# Fitting a nanobody around a loop phenylalanine

A phenylalanine sits on an otherwise largely acidic stretch of the target, and the starting nanobody gathers its side chains around that ring. The target is a GntR family transcriptional regulator from Streptomycetaceae, possibly just one domain of it. All structures and outcomes here are computed predictions, untested by experiment.

Target sequence: MTVSQDDPRSAYEQVADDLRRRIASGALKAGQRLDGNAKMAERYGVAPMTIRHALDILRREQLIVSQQGRGTFVASDPVFADSAEEASTMADELGEIKAALELINSRLDRLETQVRERP

Starting nanobody: QVQLVETGGGLVQAGGSLRLSCAASGNISSILAMGWFRQAPGKQRELVAAILSGGGTQYADSVKGRFTISRDNTKGSVYLQMNSLKPEDTAVYYCAASVPGSPGFRMTYWGRGTQVTVSS

In silico complex, binder last:
Amino acid sequence: MTVSQDDPRSAYEQVADDLRRRIASGALKAGQRLDGNAKMAERYGVAPMTIRHALDILRREQLIVSQQGRGTFVASDPVFADSAEEASTMADELGEIKAALELINSRLDRLETQVRERP
Amino acid sequence: QVQLVETGGGLVQAGGSLRLSCAASGNISSILAMGWFRQAPGKQRELVAAILSGGGTQYADSVKGRFTISRDNTKGSVYLQMNSLKPEDTAVYYCAASVPGSPGFRMTYWGRGTQVTVSS
Repeated sequence: MTVSQDDPRSAYEQVADDLRRRIASGALKAGQRLDGNAKMAERYGVAPMTIRHALDILRREQLIVSQQGRGTFVASDPVFADSAEEASTMADELGEIKAALELINSRLDRLETQVRERP
Repeated sequence: QVQLVETGGGLVQAGGSLRLSCAASGNISSILAMGWFRQAPGKQRELVAAILSGGGTQYADSVKGRFTISRDNTKGSVYLQMNSLKPEDTAVYYCAASVPGSPGFRMTYWGRGTQVTVSS
């Protein structure tokens, strides 16, 4: 497969999508070792850095894992997500901010009390 | 574009069985994965089972050994066989599908859901 210039997606997005399709179909099997970046770059008609970028994306998505000194492998347990996870992450971040604001307010209240109690 | 329609929900006594079906239509050749999610009142929607287009499966721990997901490759249909049902399985069950263009196997198409109620 080669990257299309008519596709609005970047080259690394097209490579990542093709690899996702191959993982889903079983053309790349769970536990299978991937070819090296140079070989994949030749096959896709892209620079080796483009392959590295696509693999970084798949690694963050937990579709592939790297083992130091052994190479990169297709993950055994892919992650399936729905859009609710994004909303939950935002809610968690807002909760952390709220907790920090409450702590700051509590510290301000203590300082204001200390100032009022001084003669 | 993909349309998903669930059938097979209903009321069943604890210990019983149900089989959910999901019919996919539209651009079904693009589907990377299909699965079932469920949402009980007051709870977040959770994965129940998923199946890759090549046949790999994954199950939530709470349903392993009781539920089986399967796929008819020729029809683009997905099934969930639910055995040894418990009152805790009561929820709306949604069929979902993942297609290219989203991160990972994120589910971007959803059915309207089918109610499953397990009485004690």

Residues are numbered sequentially along each chain, not by an antibody scheme. The phenylalanine is the target's Phe80, in a loop running from Asp77 to Asp82. The site also includes helical residues such as Arg21, Ala24 and Glu61. Each candidate changes one nanobody residue and is compared with the parent sequence, meaning the best design so far.

## 1. What happens when Ser53 in CDR2 changes to Leu?

Predicted affinity stays about the same. Ser53 hydrogen-bonds to the backbone of the target's Ala24. Leucine has no hydroxyl, but it bonds to Ala24 through its own backbone and rests against Ala24 and Ser25. The exchange appears to be even, and the parent sequence is kept.

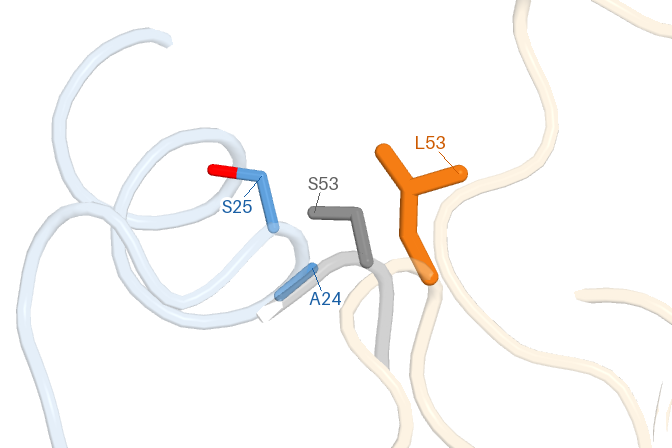
Ser53 to Leu beside Ala24 and Ser25, with the old side chain gray, the new one orange and target residues blue. Here and below, any dashes link polar atoms that lie close in one sampled model; the text follows the consensus of the predictions, so the two can differ.

## 2. How does Gly104 to Met, in CDR3, fare?

The candidate ranks far worse. Gly104 uses its backbone to hydrogen-bond with the target's Glu61, whereas with methionine no reliable complex emerges. Glycine needs little room and allows unusual backbone angles, and either property may matter here.

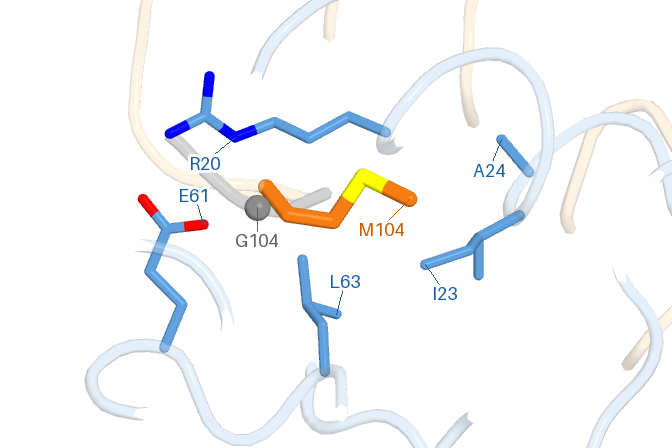
Gly104 to Met, with the target's Arg20, Ile23, Ala24, Glu61 and Leu63.

## 3. What does Gly54 to Trp do in CDR2?

Predicted affinity decreases sharply. Gly54 makes a backbone-to-backbone hydrogen bond with the target's Ala24, which brings the main chains close together. The tryptophan candidate has no dependable placement, plausibly because a side chain disturbs that close approach.

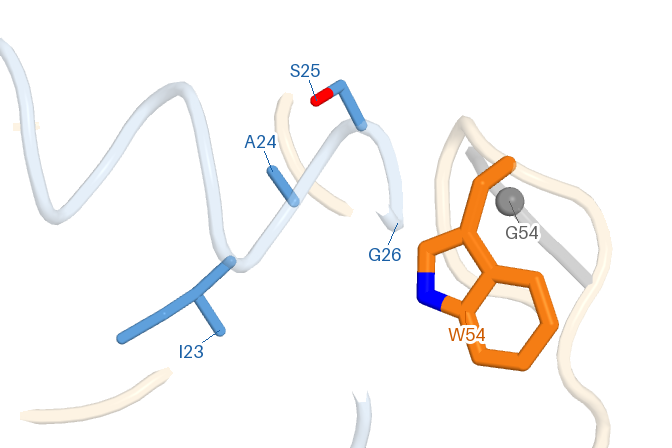
Gly54 to Trp near target residues Ile23 through Gly26.

## 4. What follows from changing Leu52 to Phe in CDR2?

This candidate is predicted to bind more weakly. Leu52 lies against the target's Ala24 and Phe80, bridging helix and loop. Phenylalanine keeps both contacts and also reaches Pro78, so the contacts alone do not explain the decline. A flat, rigid ring may suit the space less well than leucine's branched chain.

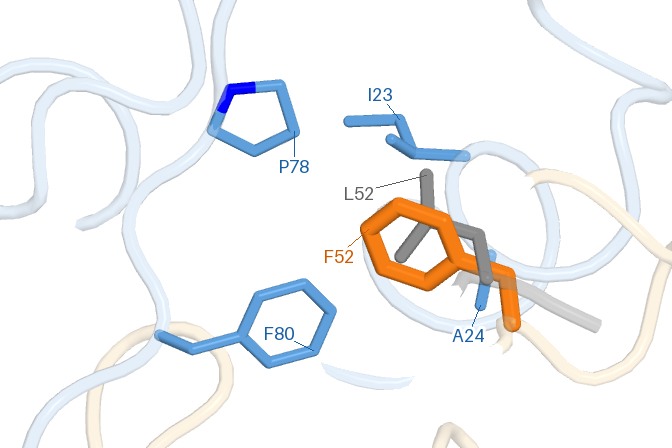
Leu52 to Phe among the target's Ile23, Ala24, Pro78 and Phe80.

## 5. How does Gly54 to Lys compare with the parent sequence?

It is far inferior by the score. Where glycine bonds to the backbone of the target's Ala24, lysine leaves the binding geometry uncertain. Lysine is slimmer and more flexible than tryptophan, which suggests that the difficulty goes beyond a bulky ring.

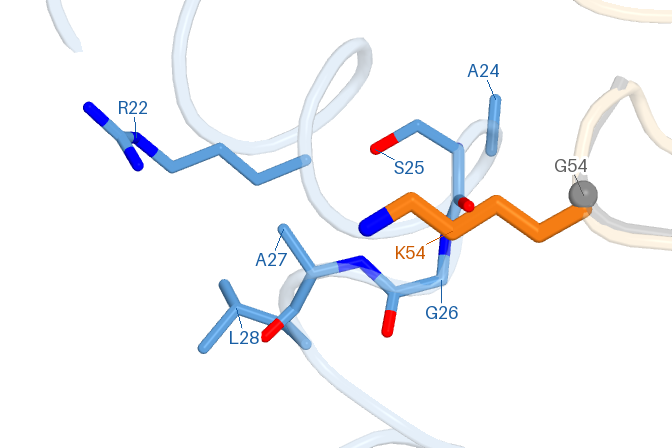
Gly54 to Lys, overlaid on the parent's pose, near the target's Arg22 and Ala24 through Leu28.

## 6. What is the effect of Ser53 to Ile?

The ranking is essentially unchanged. Isoleucine gives up serine's hydrogen bond to the target's Ala24 and instead makes close contact with Ala24 and Ser25. Since this costs nothing evident, the bond seems replaceable by modest aliphatic packing. The parent sequence retains serine.

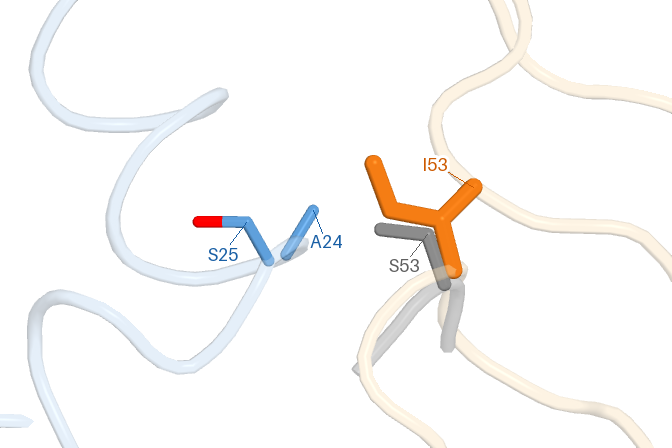
Ser53 to Ile next to the target's Ala24 and Ser25.

## 7. Where does Met107 to Ile, in CDR3, rank?

It ranks far worse. Met107 leans on the target's Phe80 while its backbone hydrogen-bonds to that of Ala81. Isoleucine is also hydrophobic, yet it yields no trustworthy arrangement of the chains. Being shorter and branched near the backbone, it may be unable to reach the ring as methionine does.

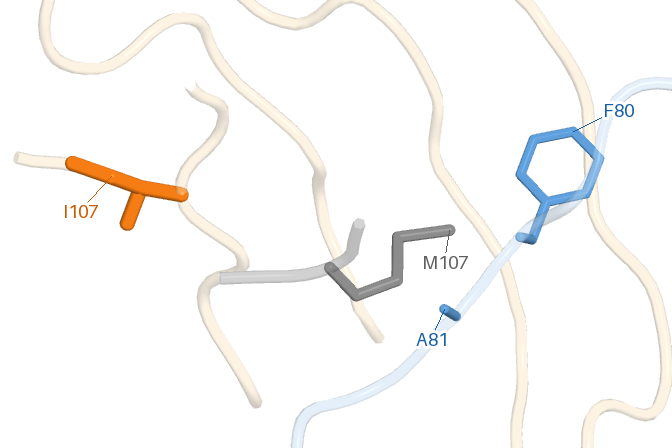
Met107 to Ile, placed on the parent's pose, beside the target's Phe80 and Ala81.

## 8. And what about Met107 to Ser?

Predicted affinity is much lower, and the complex cannot be modelled with confidence. Serine could in principle keep the backbone bond to the target's Ala81, but it offers little surface to Phe80. Together with isoleucine, it points to a need for methionine's long, flexible, nonpolar chain.

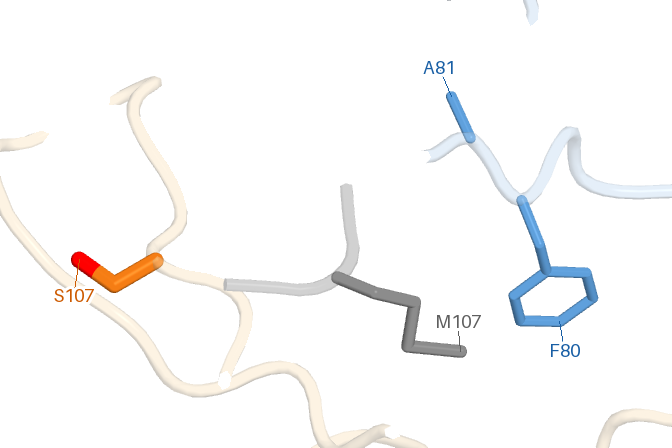
Met107 to Ser, superposed on the parent's pose, with the target's Phe80 and Ala81.

## 9. What does the prediction make of Gly54 to Asp?

The candidate is predicted to bind far more weakly. The parent's backbone bond to the target's Ala24 gives way to an unsettled interface. Negative aspartate fares as poorly as positive lysine, so the loss of glycine is a likelier cause than the sign of the charge.

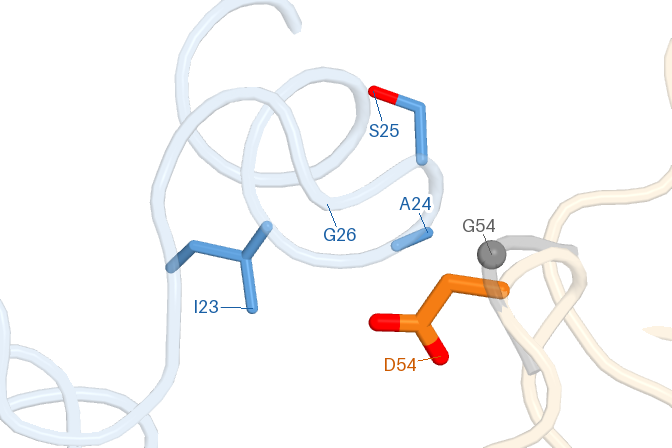
Gly54 to Asp alongside target residues Ile23 through Gly26.

## 10. How does Gly104 to Phe turn out?

Predicted affinity decreases. Phenylalanine trades glycine's hydrogen bond with the target's Glu61 for packing against Glu61, Val79, Ala87, Met90 and Ala91, plus a backbone bond to Ala81. Meanwhile the nanobody's neighboring Phe105 loses touch with the target's Ile23. CDR3 apparently shifts to accommodate the ring, and the new contacts do not seem to repay the disruption.

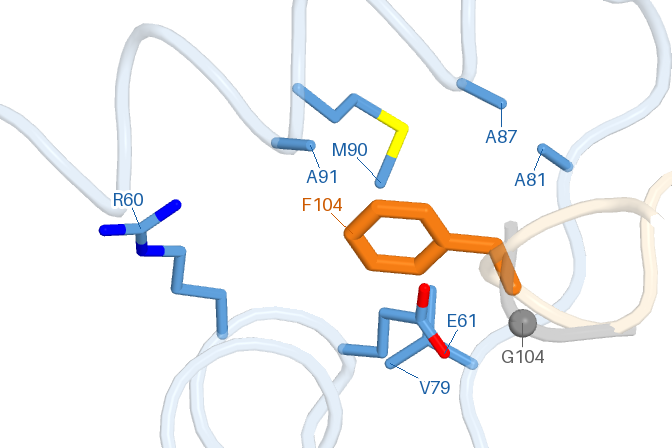
Gly104 to Phe with the target's Arg60, Glu61, Val79, Ala81, Ala87, Met90 and Ala91.

## 11. What comes of changing Ser53 to Phe?

The result is inferior by the score. Serine's hydrogen bond to the target's Ala24 disappears, and the ring only grazes that residue. Leucine and isoleucine both settle against Ala24 and Ser25, so phenylalanine probably suffers from removing an interaction without supplying a substitute.

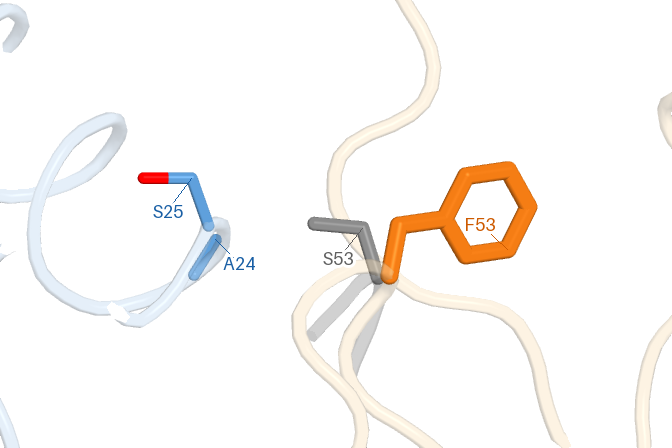
Ser53 to Phe near the target's Ala24 and Ser25.

## 12. How is Gly104 to Glu received?

Predicted affinity falls steeply, and no convincing binding mode is found. Glycine's partner, the target's Glu61, is itself acidic, so repulsion could contribute. However, uncharged methionine and phenylalanine also rank below the parent sequence. The simplest shared explanation is that this part of CDR3 fits best without a side chain.

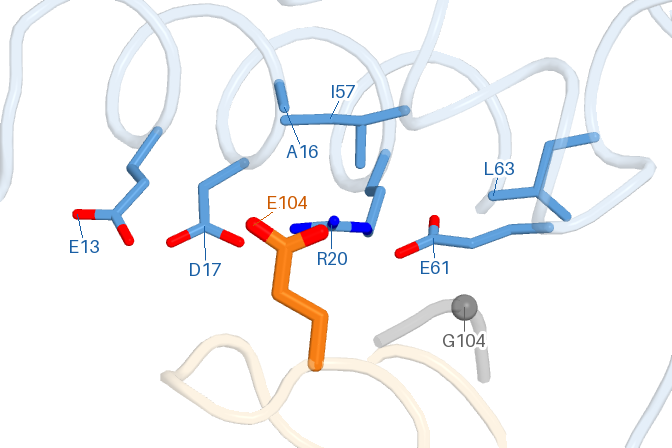
Gly104 to Glu, laid onto the parent's pose, with target residues including Asp17, Arg20, Glu61 and Leu63.

## 13. What happens when Gln58 in CDR2 changes to Lys?

Predicted affinity increases. Gln58 simply rests on the target's Phe80. Lysine keeps that contact, forms a salt bridge with Asp77 and hydrogen-bonds to the backbone of Pro78. Elsewhere, the nanobody's Trp110 gains a hydrogen bond to the target's Ser83.

Lysine seems well matched to this spot, since its hydrocarbon stem can lie along the ring while its charged tip meets the acidic loop. This candidate becomes the parent sequence.

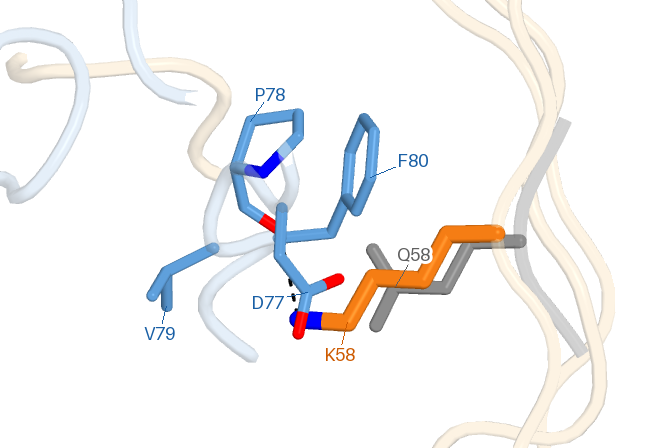
Gln58 to Lys beside the target's Asp77, Pro78, Val79 and Phe80.

## 14. How does Gly54 to Thr do in the new parent sequence?

It ranks far worse. Threonine is fairly small and uncharged, but it too replaces glycine's backbone pairing with the target's Ala24 by a complex too uncertain to interpret. With such varied side chains all faring badly, the position likely depends on glycine's compactness or backbone freedom.

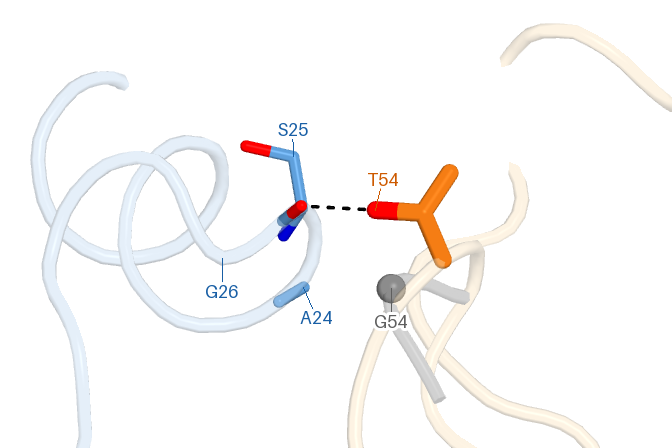
Gly54 to Thr near the target's Ala24, Ser25 and Gly26.

## 15. What does Ser102 to Lys do in CDR3?

This candidate is predicted to bind more weakly. Both serine and lysine merely brush the target's Asp17 and Arg20, and lysine forms no salt bridge. The contacts leave the decline unexplained, though the nearness of an aspartate is evidently not enough to reward a positive charge.

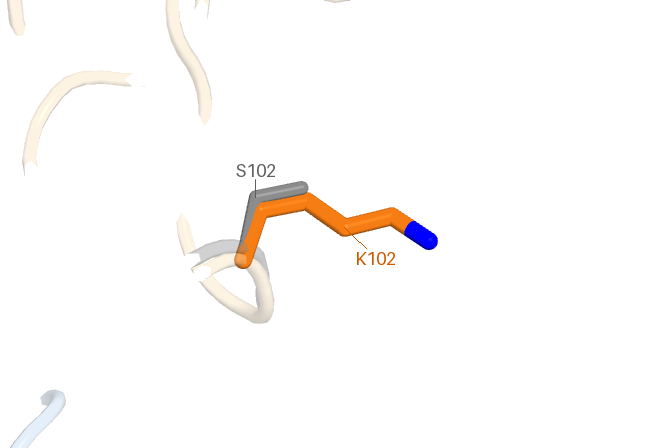
Ser102 to Lys, with no target residue close enough to be drawn.

## 16. How does Lys58 to Arg compare?

Predicted affinity is lower. Arginine preserves the salt bridge with the target's Asp77, the hydrogen bond to Pro78 and the contact with Phe80. It also packs against Asp77, and the nanobody's Leu47 gains contact with Phe80.

The losses lie farther off, where the nanobody's Met107 and Trp110 both give up hydrogen bonds to the target's Ser83. Arginine's larger head may nudge the loop out of register. Lysine stays.

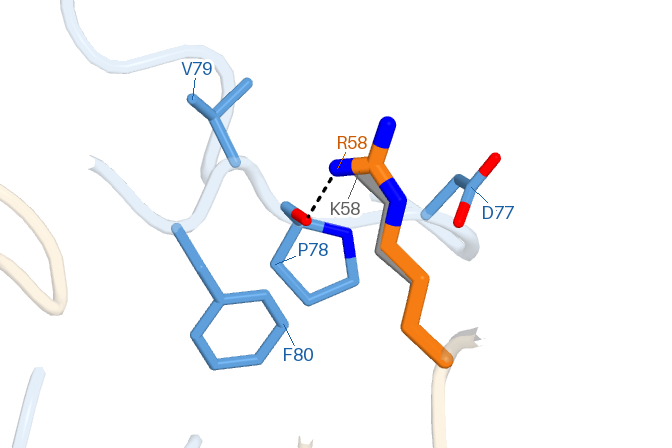
Lys58 to Arg against target residues Asp77 through Phe80.

## 17. What is the effect of Pro100 to Ala in CDR3?

The candidate is superior by the score. Pro100 presses against the target's Arg21, while alanine hardly reaches it, and the nanobody's Phe37 also loses contact with the target's Asp82. These losses do not explain a gain. Removing proline's backbone constraint may let CDR3 settle more comfortably, but that is conjecture. The change is carried forward.

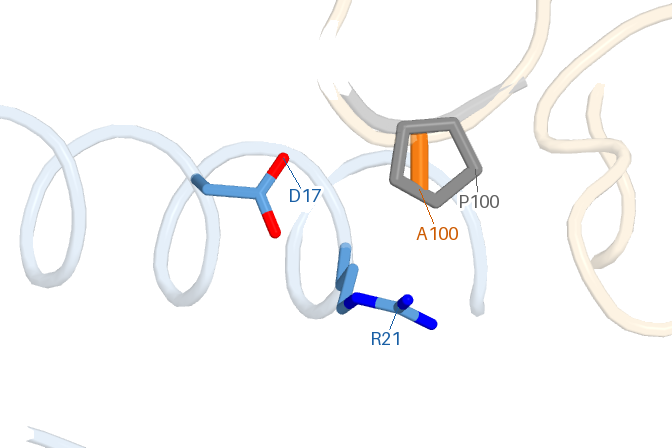
Pro100 to Ala with the target's Asp17 and Arg21.

## The resulting design

The best design combines Gln58 to Lys with Pro100 to Ala. It ranks far better than the starting nanobody, although its predicted interface is only moderately confident.

Final nanobody: QVQLVETGGGLVQAGGSLRLSCAASGNISSILAMGWFRQAPGKQRELVAAILSGGGTKYADSVKGRFTISRDNTKGSVYLQMNSLKPEDTAVYYCAASVAGSPGFRMTYWGRGTQVTVSS

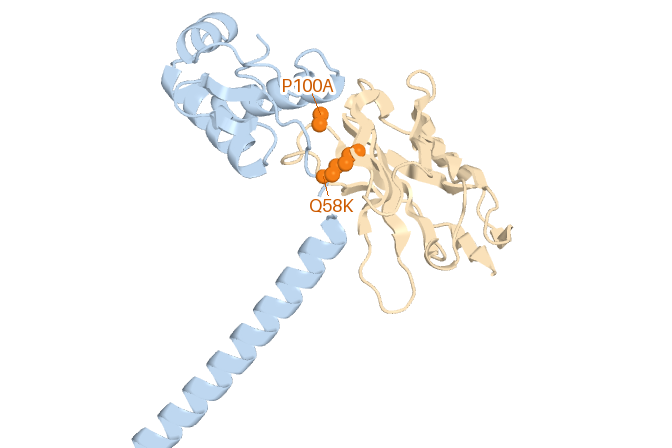
The whole final complex, with the target pale blue, the nanobody pale orange and the side chains that differ from the start as orange spheres.

## What this target wants from a binder

The predictions favor a largely nonpolar cradle for the target's Phe80, built from the nanobody's Ala33, Ala50, Leu52, Phe105, Met107 and the stem of Lys58. Phe105, which is never varied, also spans the target's Ile23, Ala24, Leu63 and Pro78. Shape appears to matter as much as hydrophobicity: leucine is preferred to phenylalanine at binder position 52, and methionine is strongly preferred to isoleucine or serine at 107.

Around the cradle, the modelled interface pairs positive side chains with the target's acids: Lys58 with Asp77, Arg45 with Asp82 and Arg106 with Glu86. Of these positions only 58 is tested, and lysine outranks both glutamine and arginine there. The binder's Met107 and Trp110 add hydrogen bonds to the target's Ser83.

Glycine is favored at binder positions 54 and 104, whose backbones meet the target's Ala24 and Glu61, and every replacement tried lowers predicted affinity. Position 53 accepts serine, leucine or isoleucine, and alanine is preferred to proline at 100. The predictions argue against phenylalanine at 53, lysine at 102, and larger side chains that add contacts locally while loosening the rest of the interface.